# Side-chain preferences at a nanobody interface with GrpE

The starting design is a 124-residue nanobody modelled against GrpE, a co-chaperone, from an Actinomycetota bacterium. All structures and outcomes here are computed, and none has been checked by experiment. Residues are numbered sequentially along each chain, without an antibody numbering scheme.

Target sequence: MSEASDHDVDDAGDQARSAPSGDWDPEAFADSGMSESTVDEDLARERDEMRALAQRVQADFENYKKRVQRDQAEASDRGASLLVEQLLPVLDNFDLALLNLDDADDKVRKGVELVYADFVAVLERAGLERIPTDGQPFDPEVHEAVLHEPGDGDPTVVETMRSGYRLKGRVLRPAMVKVSG

Starting design: QVQLQESGGGLVQAGGSLRLSCAASGRTFIIQSMGWFRQAPGKEREFVAAITRSGRSKYDADSVKGRFAISRDNAKNTVYLQMNSLKPEDTAVYYCAASDWPRWLISEALYKYWGQGTQVTVSS

The predicted pose of the binder on its target:
């Protein structure tokens, strides 16, 4: 069966449920000796049409699978971002705990630092990054100035009041900083 | 990314002084604190001193408090360790380390970048 230069058809017409049925009339000689020959040709055509339909359905299914996989990946990333945002207060509480341990025995402080390091390592494997602050030019895209002190020159970050973070390049929360300038 | 190079080590008699330097190069804007660690033969690496990038906060280990002073020169991206009143037990390889955290830290686990080390030997 040859036809038509690849009916690269088509979102269009396809035919019976979604596929055409033949409309011409091999039936023209249905009752005579051509009846068996016509039946064989009709069956072969019908088989070829079903094969083409099956191939199209398989291709559509593969495309659907790719789309679902992409949509699932995007939903998973959004879910991870929401979870990480909820964990930022825990990171803040570690910062406060370490401040309260400035005068503590070094063994105790080191123990808290090790737990914090493990927690940060997990988040970094998920794509978390801390926004650089001290010594940087003030950048309102990633810094929020909550304190100012007088200075000459362009605004520069001189102290971190609360850490800011990115996840996979997207800013989750700006750093709260003190600015000079 | 970030490279750290120590210098200033050497041999000195007990009671003497040395100044170690650590120059940072590469993407130095990500460094928010730096510290010194040391490792004597057969011993675990231990914290010596740390300083934040701003210089507003620093901390010295009890074993060196009053004898060692950490400082930094941001224009040169360099941290110094002034070591005075050296004792034979200060003999060690001294390592410079850097972190992206804007606090001094005593655990080596939070320092991401390390120098190769410089030998300090204090003879009696």
């Amino acid at each position: 069966m040859s036809e038509a230069s690849d009916h690269d058809v088509d979102d269009a017409g396809d035919q019976a449920r979604s596929a055409p049925s033949g409309d011409w009339d091999p039936e023209a000689f249905a009752d005579s000796g051509m009846s068996e020959s016509t039946v064989d040709e009709d069956l072969a055509r019908e088989r070829d049409e079903m094969r083409a339909l099956a191939q199209r359905v398989q291709a559509d299914f593969e495309n659907y699978k790719k789309r679902v996989q992409r949509d699932q990946a995007e939903a998973s990333d959004r879910g991870a971002s929401l979870l990480v945002e909820q964990l930022l207060p825990v990171l803040d509480n570690f910062d406060l705990a370490l401040l309260n341990l400035d005068d503590a025995d070094d063994k105790v402080r080191k123990g808290v630092e090790l737990v914090y390091a493990d927690f940060v390592a997990v988040l970094e494997r998920a794509g978390l990054e801390r926004i650089p602050t001290d010594g940087q030019p003030f950048d309102p895209e990633v810094h929020e100035a909550v304190l100012h002190e007088p200075g000459d020159g362009d605004p520069t970050v001189v102290e971190t009041m609360r850490s800011g973070y990115r996840l996979k390049g997207r800013v989750l929360r700006p750093a709260m900083v003190k600015v000079s300038g | 990314q970030v490279q750290l190079q120590e210098s200033g080590g050497g041999l000195v008699q007990a009671g003497g002084s040395l100044r170690l330097s650590c120059a940072a190069s590469g993407r130095t804007f990500i460094i928010q604190s730096m510290g010194w660690f040391r490792q004597a033969p057969g011993k675990e690496r231990e914290f010596v001193a740390a300083i934040t990038r701003s210089g507003r906060s620093k901390y010295d280990a009890d074993s060196v408090k009053g004898r060692f002073a950490i400082s930094r020169d941001n224009a040169k991206n360099t941290v110094y360790l002034q070591m005075n009143s050296l004792k034979p037990e200060d003999t060690a390889v001294y390592y410079c380390a850097a972190s992206d955290w804007p606090r001094w830290l005593i655990s080596e686990a939070l320092y991401k970048y390390w120098g190769q080390g410089t030998q300090v030997t204090v003879s009696s």

The nanobody lays CDR3 across a helical face of the target that includes D106, R109, K110, E113, Y116 and E124, and reaches the strand residues R130 and T160. CDR1 and CDR2 meet the target loop from P132 to Q136. Each variant is compared with the template, the best design up to that point, which is initially the starting design.

## The target strands and adjoining loop

The variant with P to L at position 102 ranks lower and is set aside. This CDR3 proline rests against target R130 and T160, whereas leucine retains only T160. Binder Q32 also loses its hydrogen bonds to target T133, suggesting that the branched side chain unsettles the neighbouring contacts.

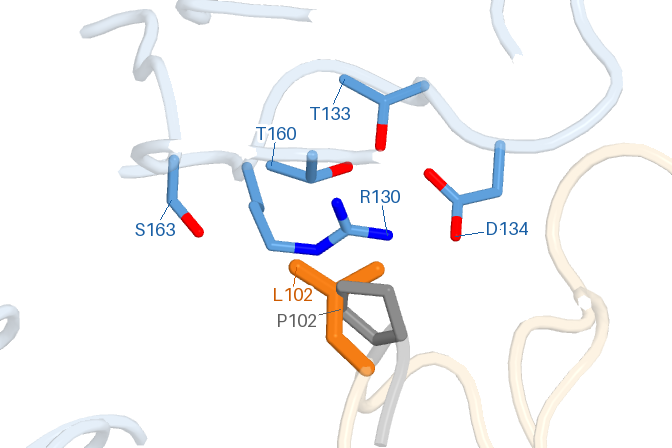
P to L at position 102 near target R130, T133 and T160, with the old side chain gray, the new one orange and target residues blue. In every panel, a dashed line is a polar contact in that particular model; the text goes by what most predictions agree on, which may be fewer bonds.

Replacing R to Y at position 53, in CDR2, is predicted to be advantageous, and this variant becomes the template. Arginine touches target D134 and hydrogen bonds to its backbone. Tyrosine gives up the bond but lies across both D134 and G135. A flat ring probably suits this spot because glycine leaves the loop backbone exposed.

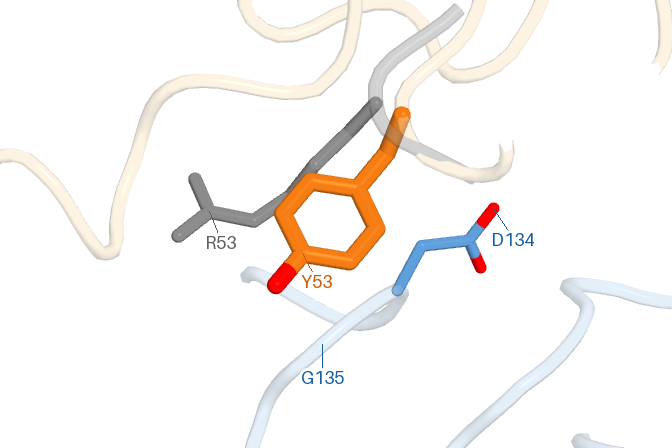
R to Y at position 53, with target D134 and G135.

## The helical face

With L to N at position 110, the ranking is essentially unchanged and the template stays. The CDR3 leucine contacts target E113, Y116 and A117. Asparagine keeps A117 and hydrogen bonds to the E113 backbone, while binder W101 gains a bond to target D95. These polar contacts may offset the lost packing.

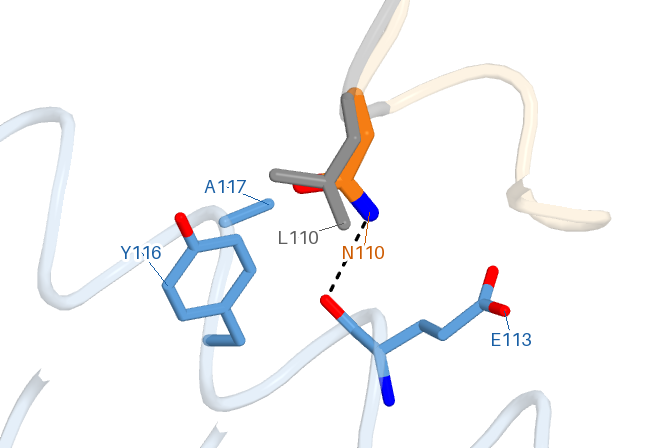
L to N at position 110, with target E113, Y116 and A117.

The replacement I to R at position 106 ranks far lower and is discarded. Isoleucine nestles among target D106, R109 and K110, and its backbone hydrogen bonds to target E113. Arginine loses all of this and brings a positive charge close to R109, while binder Y59 loses its bond to target D106. Although the site is lined with charges, it appears to favor a compact hydrophobic group against the carbon portions of those side chains.

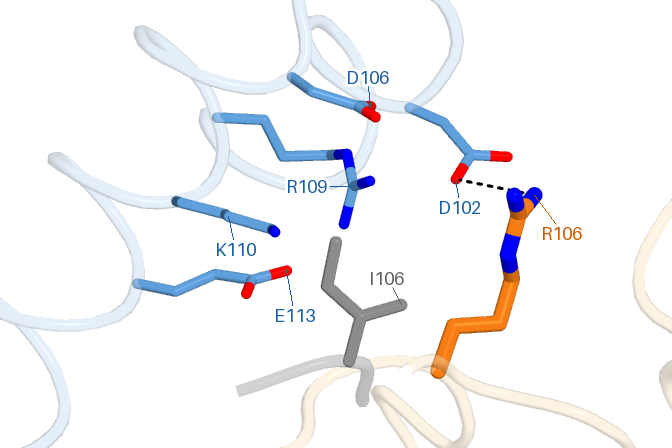
I to R at position 106, with target D106, R109, K110 and E113.

## Polar contacts around the rim

In CDR1, Q to Y at position 32 is predicted to be severely damaging and is not kept. Glutamine fits against target T133 and D134, hydrogen bonding to both backbones and to the threonine side chain. Tyrosine keeps only the T133 backbone bond and leans on target P132, which binder F29 no longer touches. The ring seems too bulky to reproduce the amide's close fit.

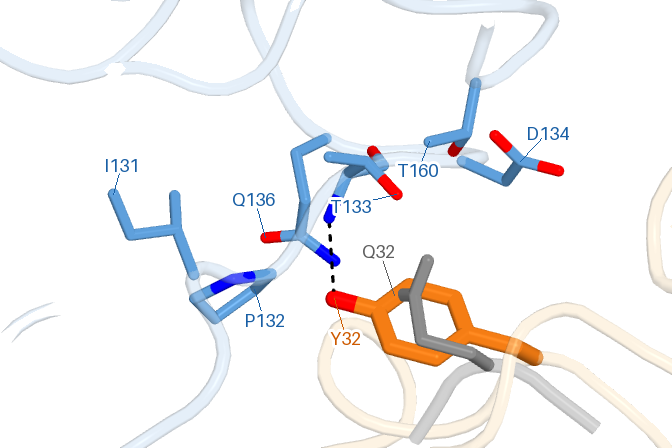
Q to Y at position 32, with target P132, T133, D134 and Q136.

R to N at position 103 is predicted to be tolerated, leaving the template as it is. This CDR3 arginine contacts target L99 and forms a salt bridge with target D102, but also sits near the like charge of target R109. Asparagine only grazes L99 and R109. Losing an attraction and a repulsion together may leave little net effect.

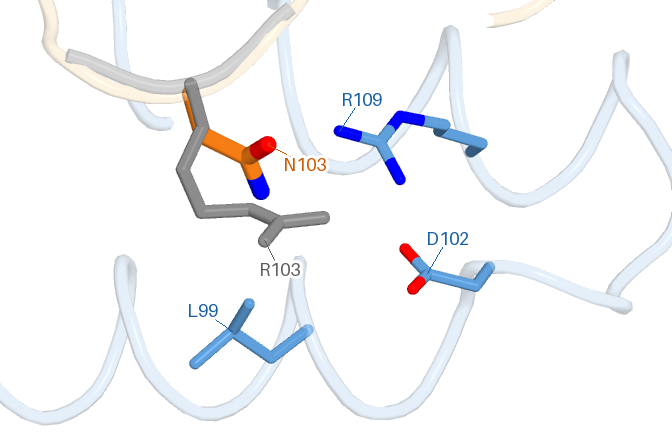
R to N at position 103, with target L99, D102 and R109.

The variant carrying K to G at position 112 ranks much lower and is dropped. Lysine forms a salt bridge with target E124, whereas glycine makes no lasting contact with the target. The charge pair is probably important, particularly with the acidic binder D100 also near E124, although glycine may additionally loosen CDR3.

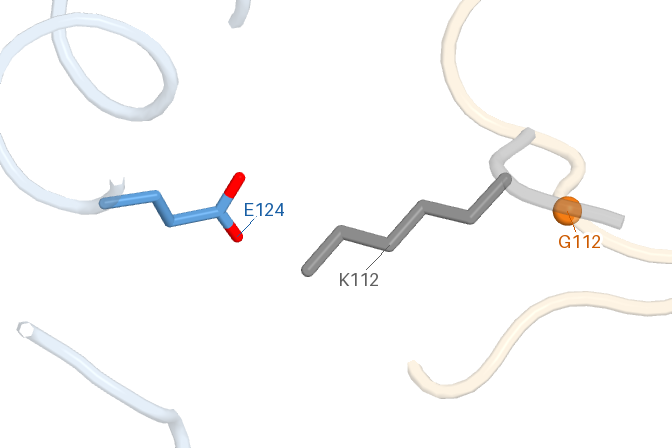
K to G at position 112, with target E124.

## The surface around target E113

L to T at position 105 makes no appreciable difference to the ranking, so leucine stays in the template. Leucine lies against target E113, which the shorter threonine scarcely reaches. Hydrogen bonds appear from binder W101 to target D95 and from binder S107 to E113, perhaps compensating for a modest loss.

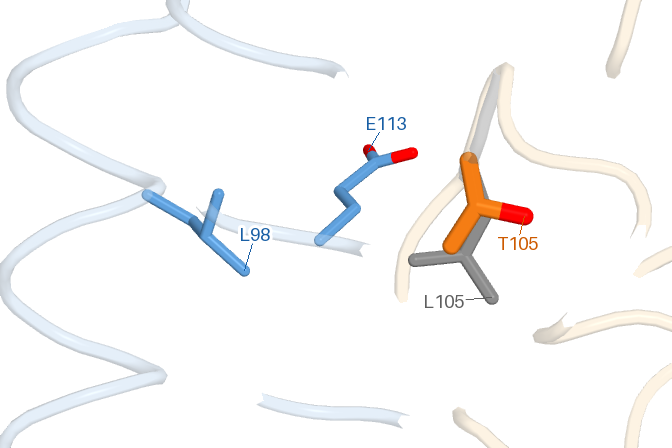
L to T at position 105, with target L98 and E113.

At the same site, L to E at position 105 is predicted to be strongly damaging and is rejected. Glutamate also makes little contact with target E113. In addition, binder Q32 loses its bond to the target T133 backbone, and binder P102 parts from target R130. Since threonine gives up similar packing without penalty, the likely problem is a negative charge beside an acidic target residue.

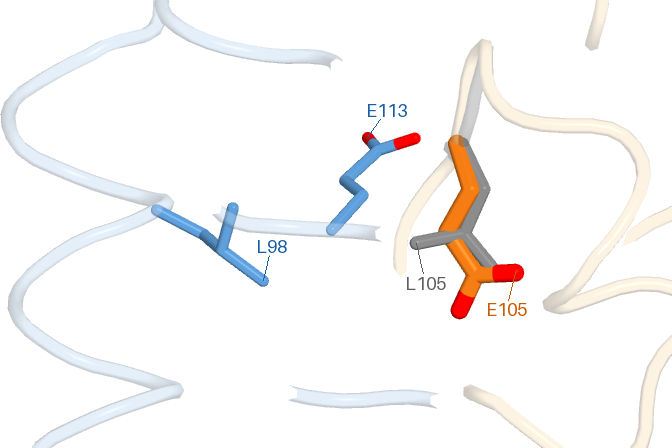
L to E at position 105, with target L98 and E113.

The replacement L to K at position 110 ranks far below the template and is abandoned. Leucine covers target E113, Y116 and A117, but the lysine variant yields no reliable binding pose, so its contacts cannot explain the result. Given that neutral asparagine is tolerated, a long, charged side chain may be hard to accommodate against this part of the helix.

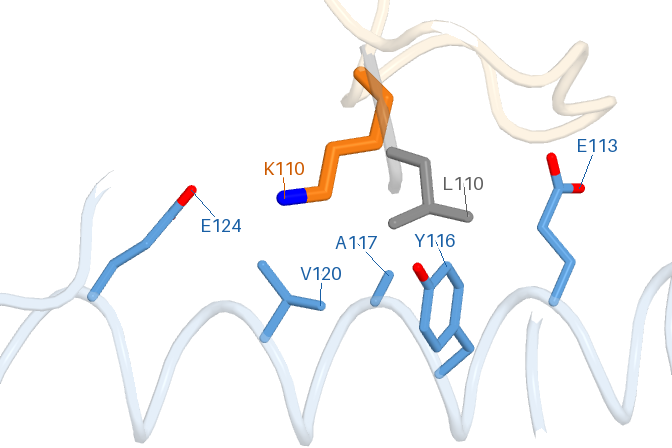
L to K at position 110, with target E113, Y116, A117, V120 and E124.

L to F at position 105 ranks higher and joins Y53 in the template. Where leucine touches only target E113, phenylalanine also reaches L98 and Y116. Binder W101 gains contact with target Y165, although binder R103 leaves target L99 and binder W104 loses a backbone bond to target R109. The ring appears to fill a hydrophobic patch beyond the reach of leucine or threonine, without glutamate's charge.

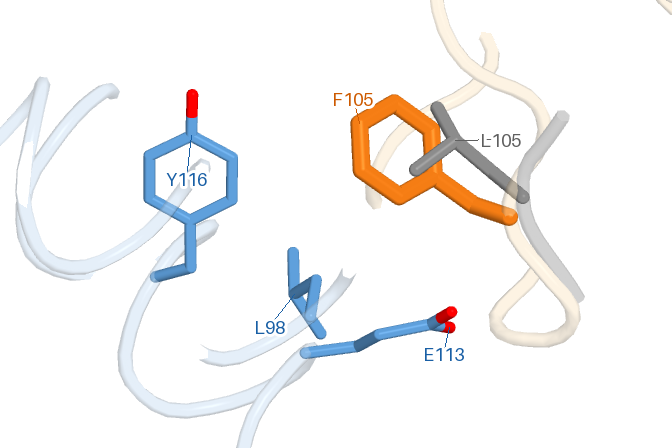
L to F at position 105, with target L98, E113 and Y116.

## The surface around target R130

For P to H at position 102, the ranking holds level and the template is retained. Histidine keeps proline's contact with target T160 and loses the one with R130, which now forms a salt bridge with binder D100. Leucine loses the same contact and ranks lower, so the new charge pair may be compensating here.

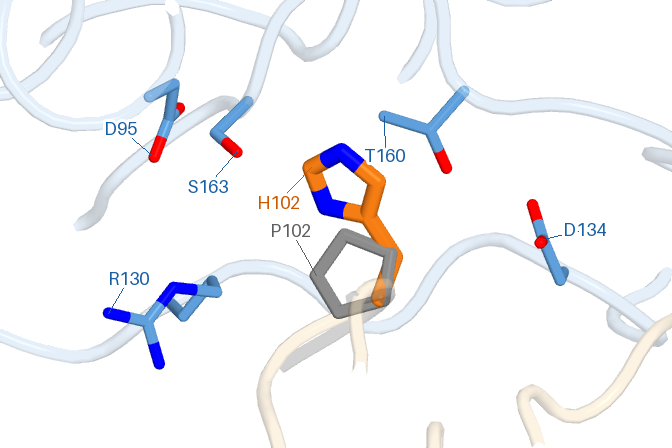
P to H at position 102, with target R130, T160 and S163.

W to F at position 101 is predicted to be advantageous and is carried into the template. Tryptophan sits against target R130 and Y165, while phenylalanine keeps R130 and settles against Y116 and V120. Binder D100 gains a salt bridge to R130, as binder P102 and L110 lose their contacts with R130 and Y116, respectively. That bridge brings no net gain in the histidine variant, which suggests that the smaller ring's hydrophobic fit matters more.

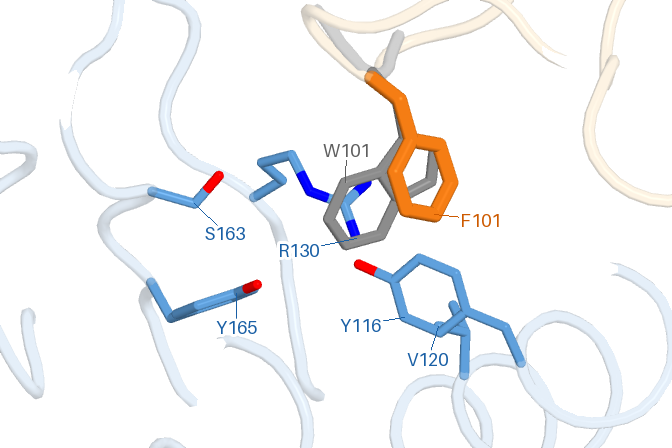
W to F at position 101, with target Y116, V120, R130 and Y165.

## The two flanks of the site

Y to R at position 59, in CDR2, is predicted to be tolerated but is not adopted. Tyrosine hydrogen bonds to target D106 and R109. Arginine instead makes a salt bridge with D106 and a hydrogen bond to the backbone of target D102, apparently an even exchange.

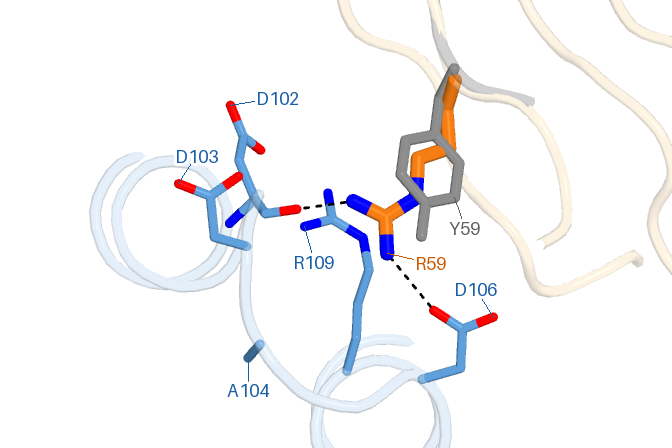
Y to R at position 59, with target D102, D106 and R109.

The variant with I to D at position 106 ranks lower, and isoleucine remains. Aspartate forms a salt bridge with target R109 and still touches K110. However, it loses isoleucine's contact with target D106 and its backbone bond to E113, whose negative charge is now close by. Binder Y59 again loses its bond to target D106. With both charge signs disfavored, hydrophobic fit seems more valuable here than charge pairing.

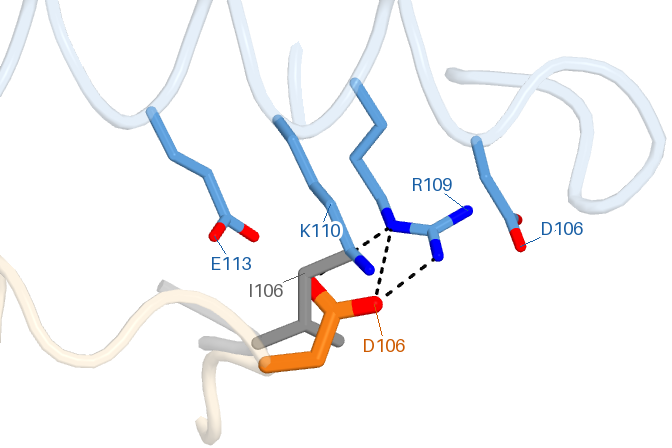
I to D at position 106, with target D106, R109, K110 and E113.

R to V at position 56 leaves the ranking about where it was, and the template stands. This CDR2 arginine hydrogen bonds to the target V158 backbone and pairs with E159, but lies near the positive K178. Valine has no persistent target contact. Attraction and repulsion may roughly cancel at this edge.

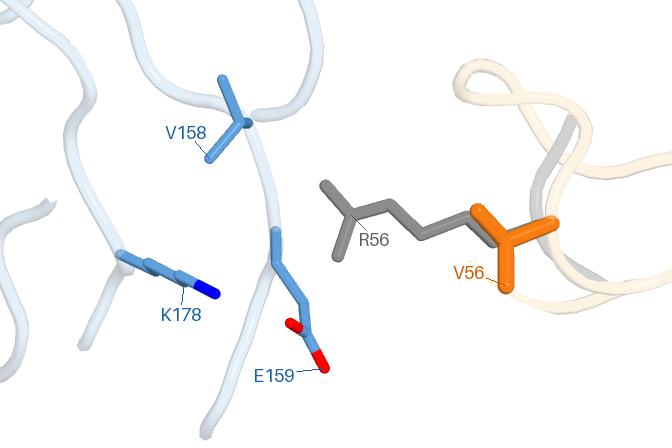
R to V at position 56, with target V158, E159 and K178.

With Y to D at position 59, the variant ranks alongside the template and does not displace it. A salt bridge to target R109 takes the place of tyrosine's hydrogen bonds to D106 and R109, and binder W104 loses contact with R109. The position probably accepts either charge because the target offers a partner for each.

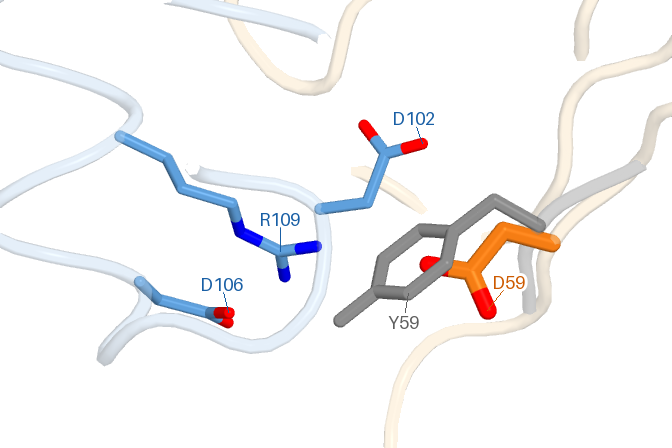
Y to D at position 59, with target D102, D106 and R109.

P to Q at position 102 is predicted to be tolerated, with no change of template. Proline now touches only target T160. Glutamine adds contact with R130 and hydrogen bonds to T133, S163 and the I131 backbone. The extra bonds bring no gain, perhaps because they are offset by the loss of proline's rigidity and the cost of shedding water.

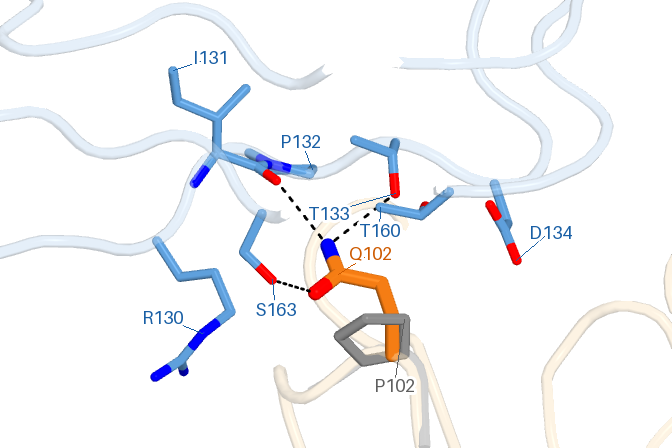
P to Q at position 102, with target R130, I131, T133, T160 and S163.

## What the target favors

The best design combines R to Y at position 53, L to F at position 105 and W to F at position 101. It ranks far higher than the starting design, and its interface is predicted with confidence.

Final design: QVQLQESGGGLVQAGGSLRLSCAASGRTFIIQSMGWFRQAPGKEREFVAAITYSGRSKYDADSVKGRFAISRDNAKNTVYLQMNSLKPEDTAVYYCAASDFPRWFISEALYKYWGQGTQVTVSS

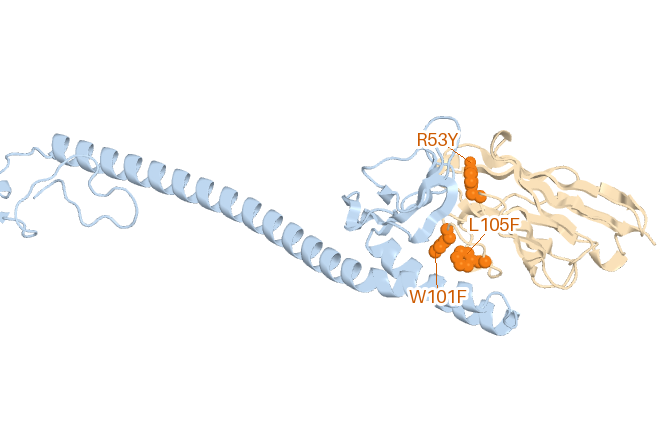
The whole final complex, with the target pale blue, the binder pale orange and side chains that differ from the start shown as orange spheres.

The predictions favor well-fitted aromatic rings at three binder positions: Y53 over target D134 and G135, F105 against target L98, E113 and Y116, and F101 against target Y116, V120 and R130. Size alone is not the aim, since phenylalanine outranks tryptophan at position 101. They also favor keeping the hydrophobic I106 on the target helix, the amide of Q32 against target T133 and D134, and the positive K112 opposite target E124.

Other binder positions appear more permissive. Position 59 accepts tyrosine or either charge, the arginines at 56 and 103 can be replaced individually, and position 110 accepts leucine or asparagine. Position 102 takes proline or the polar histidine and glutamine.

The predictions argue against either charge at binder position 106, glutamate at 105, lysine at 110, leucine at 102, tyrosine at 32 and glycine at 112. Despite this target's many charged residues, the predicted gains come from fitting rings to its surface while preserving the key polar contacts at the rim.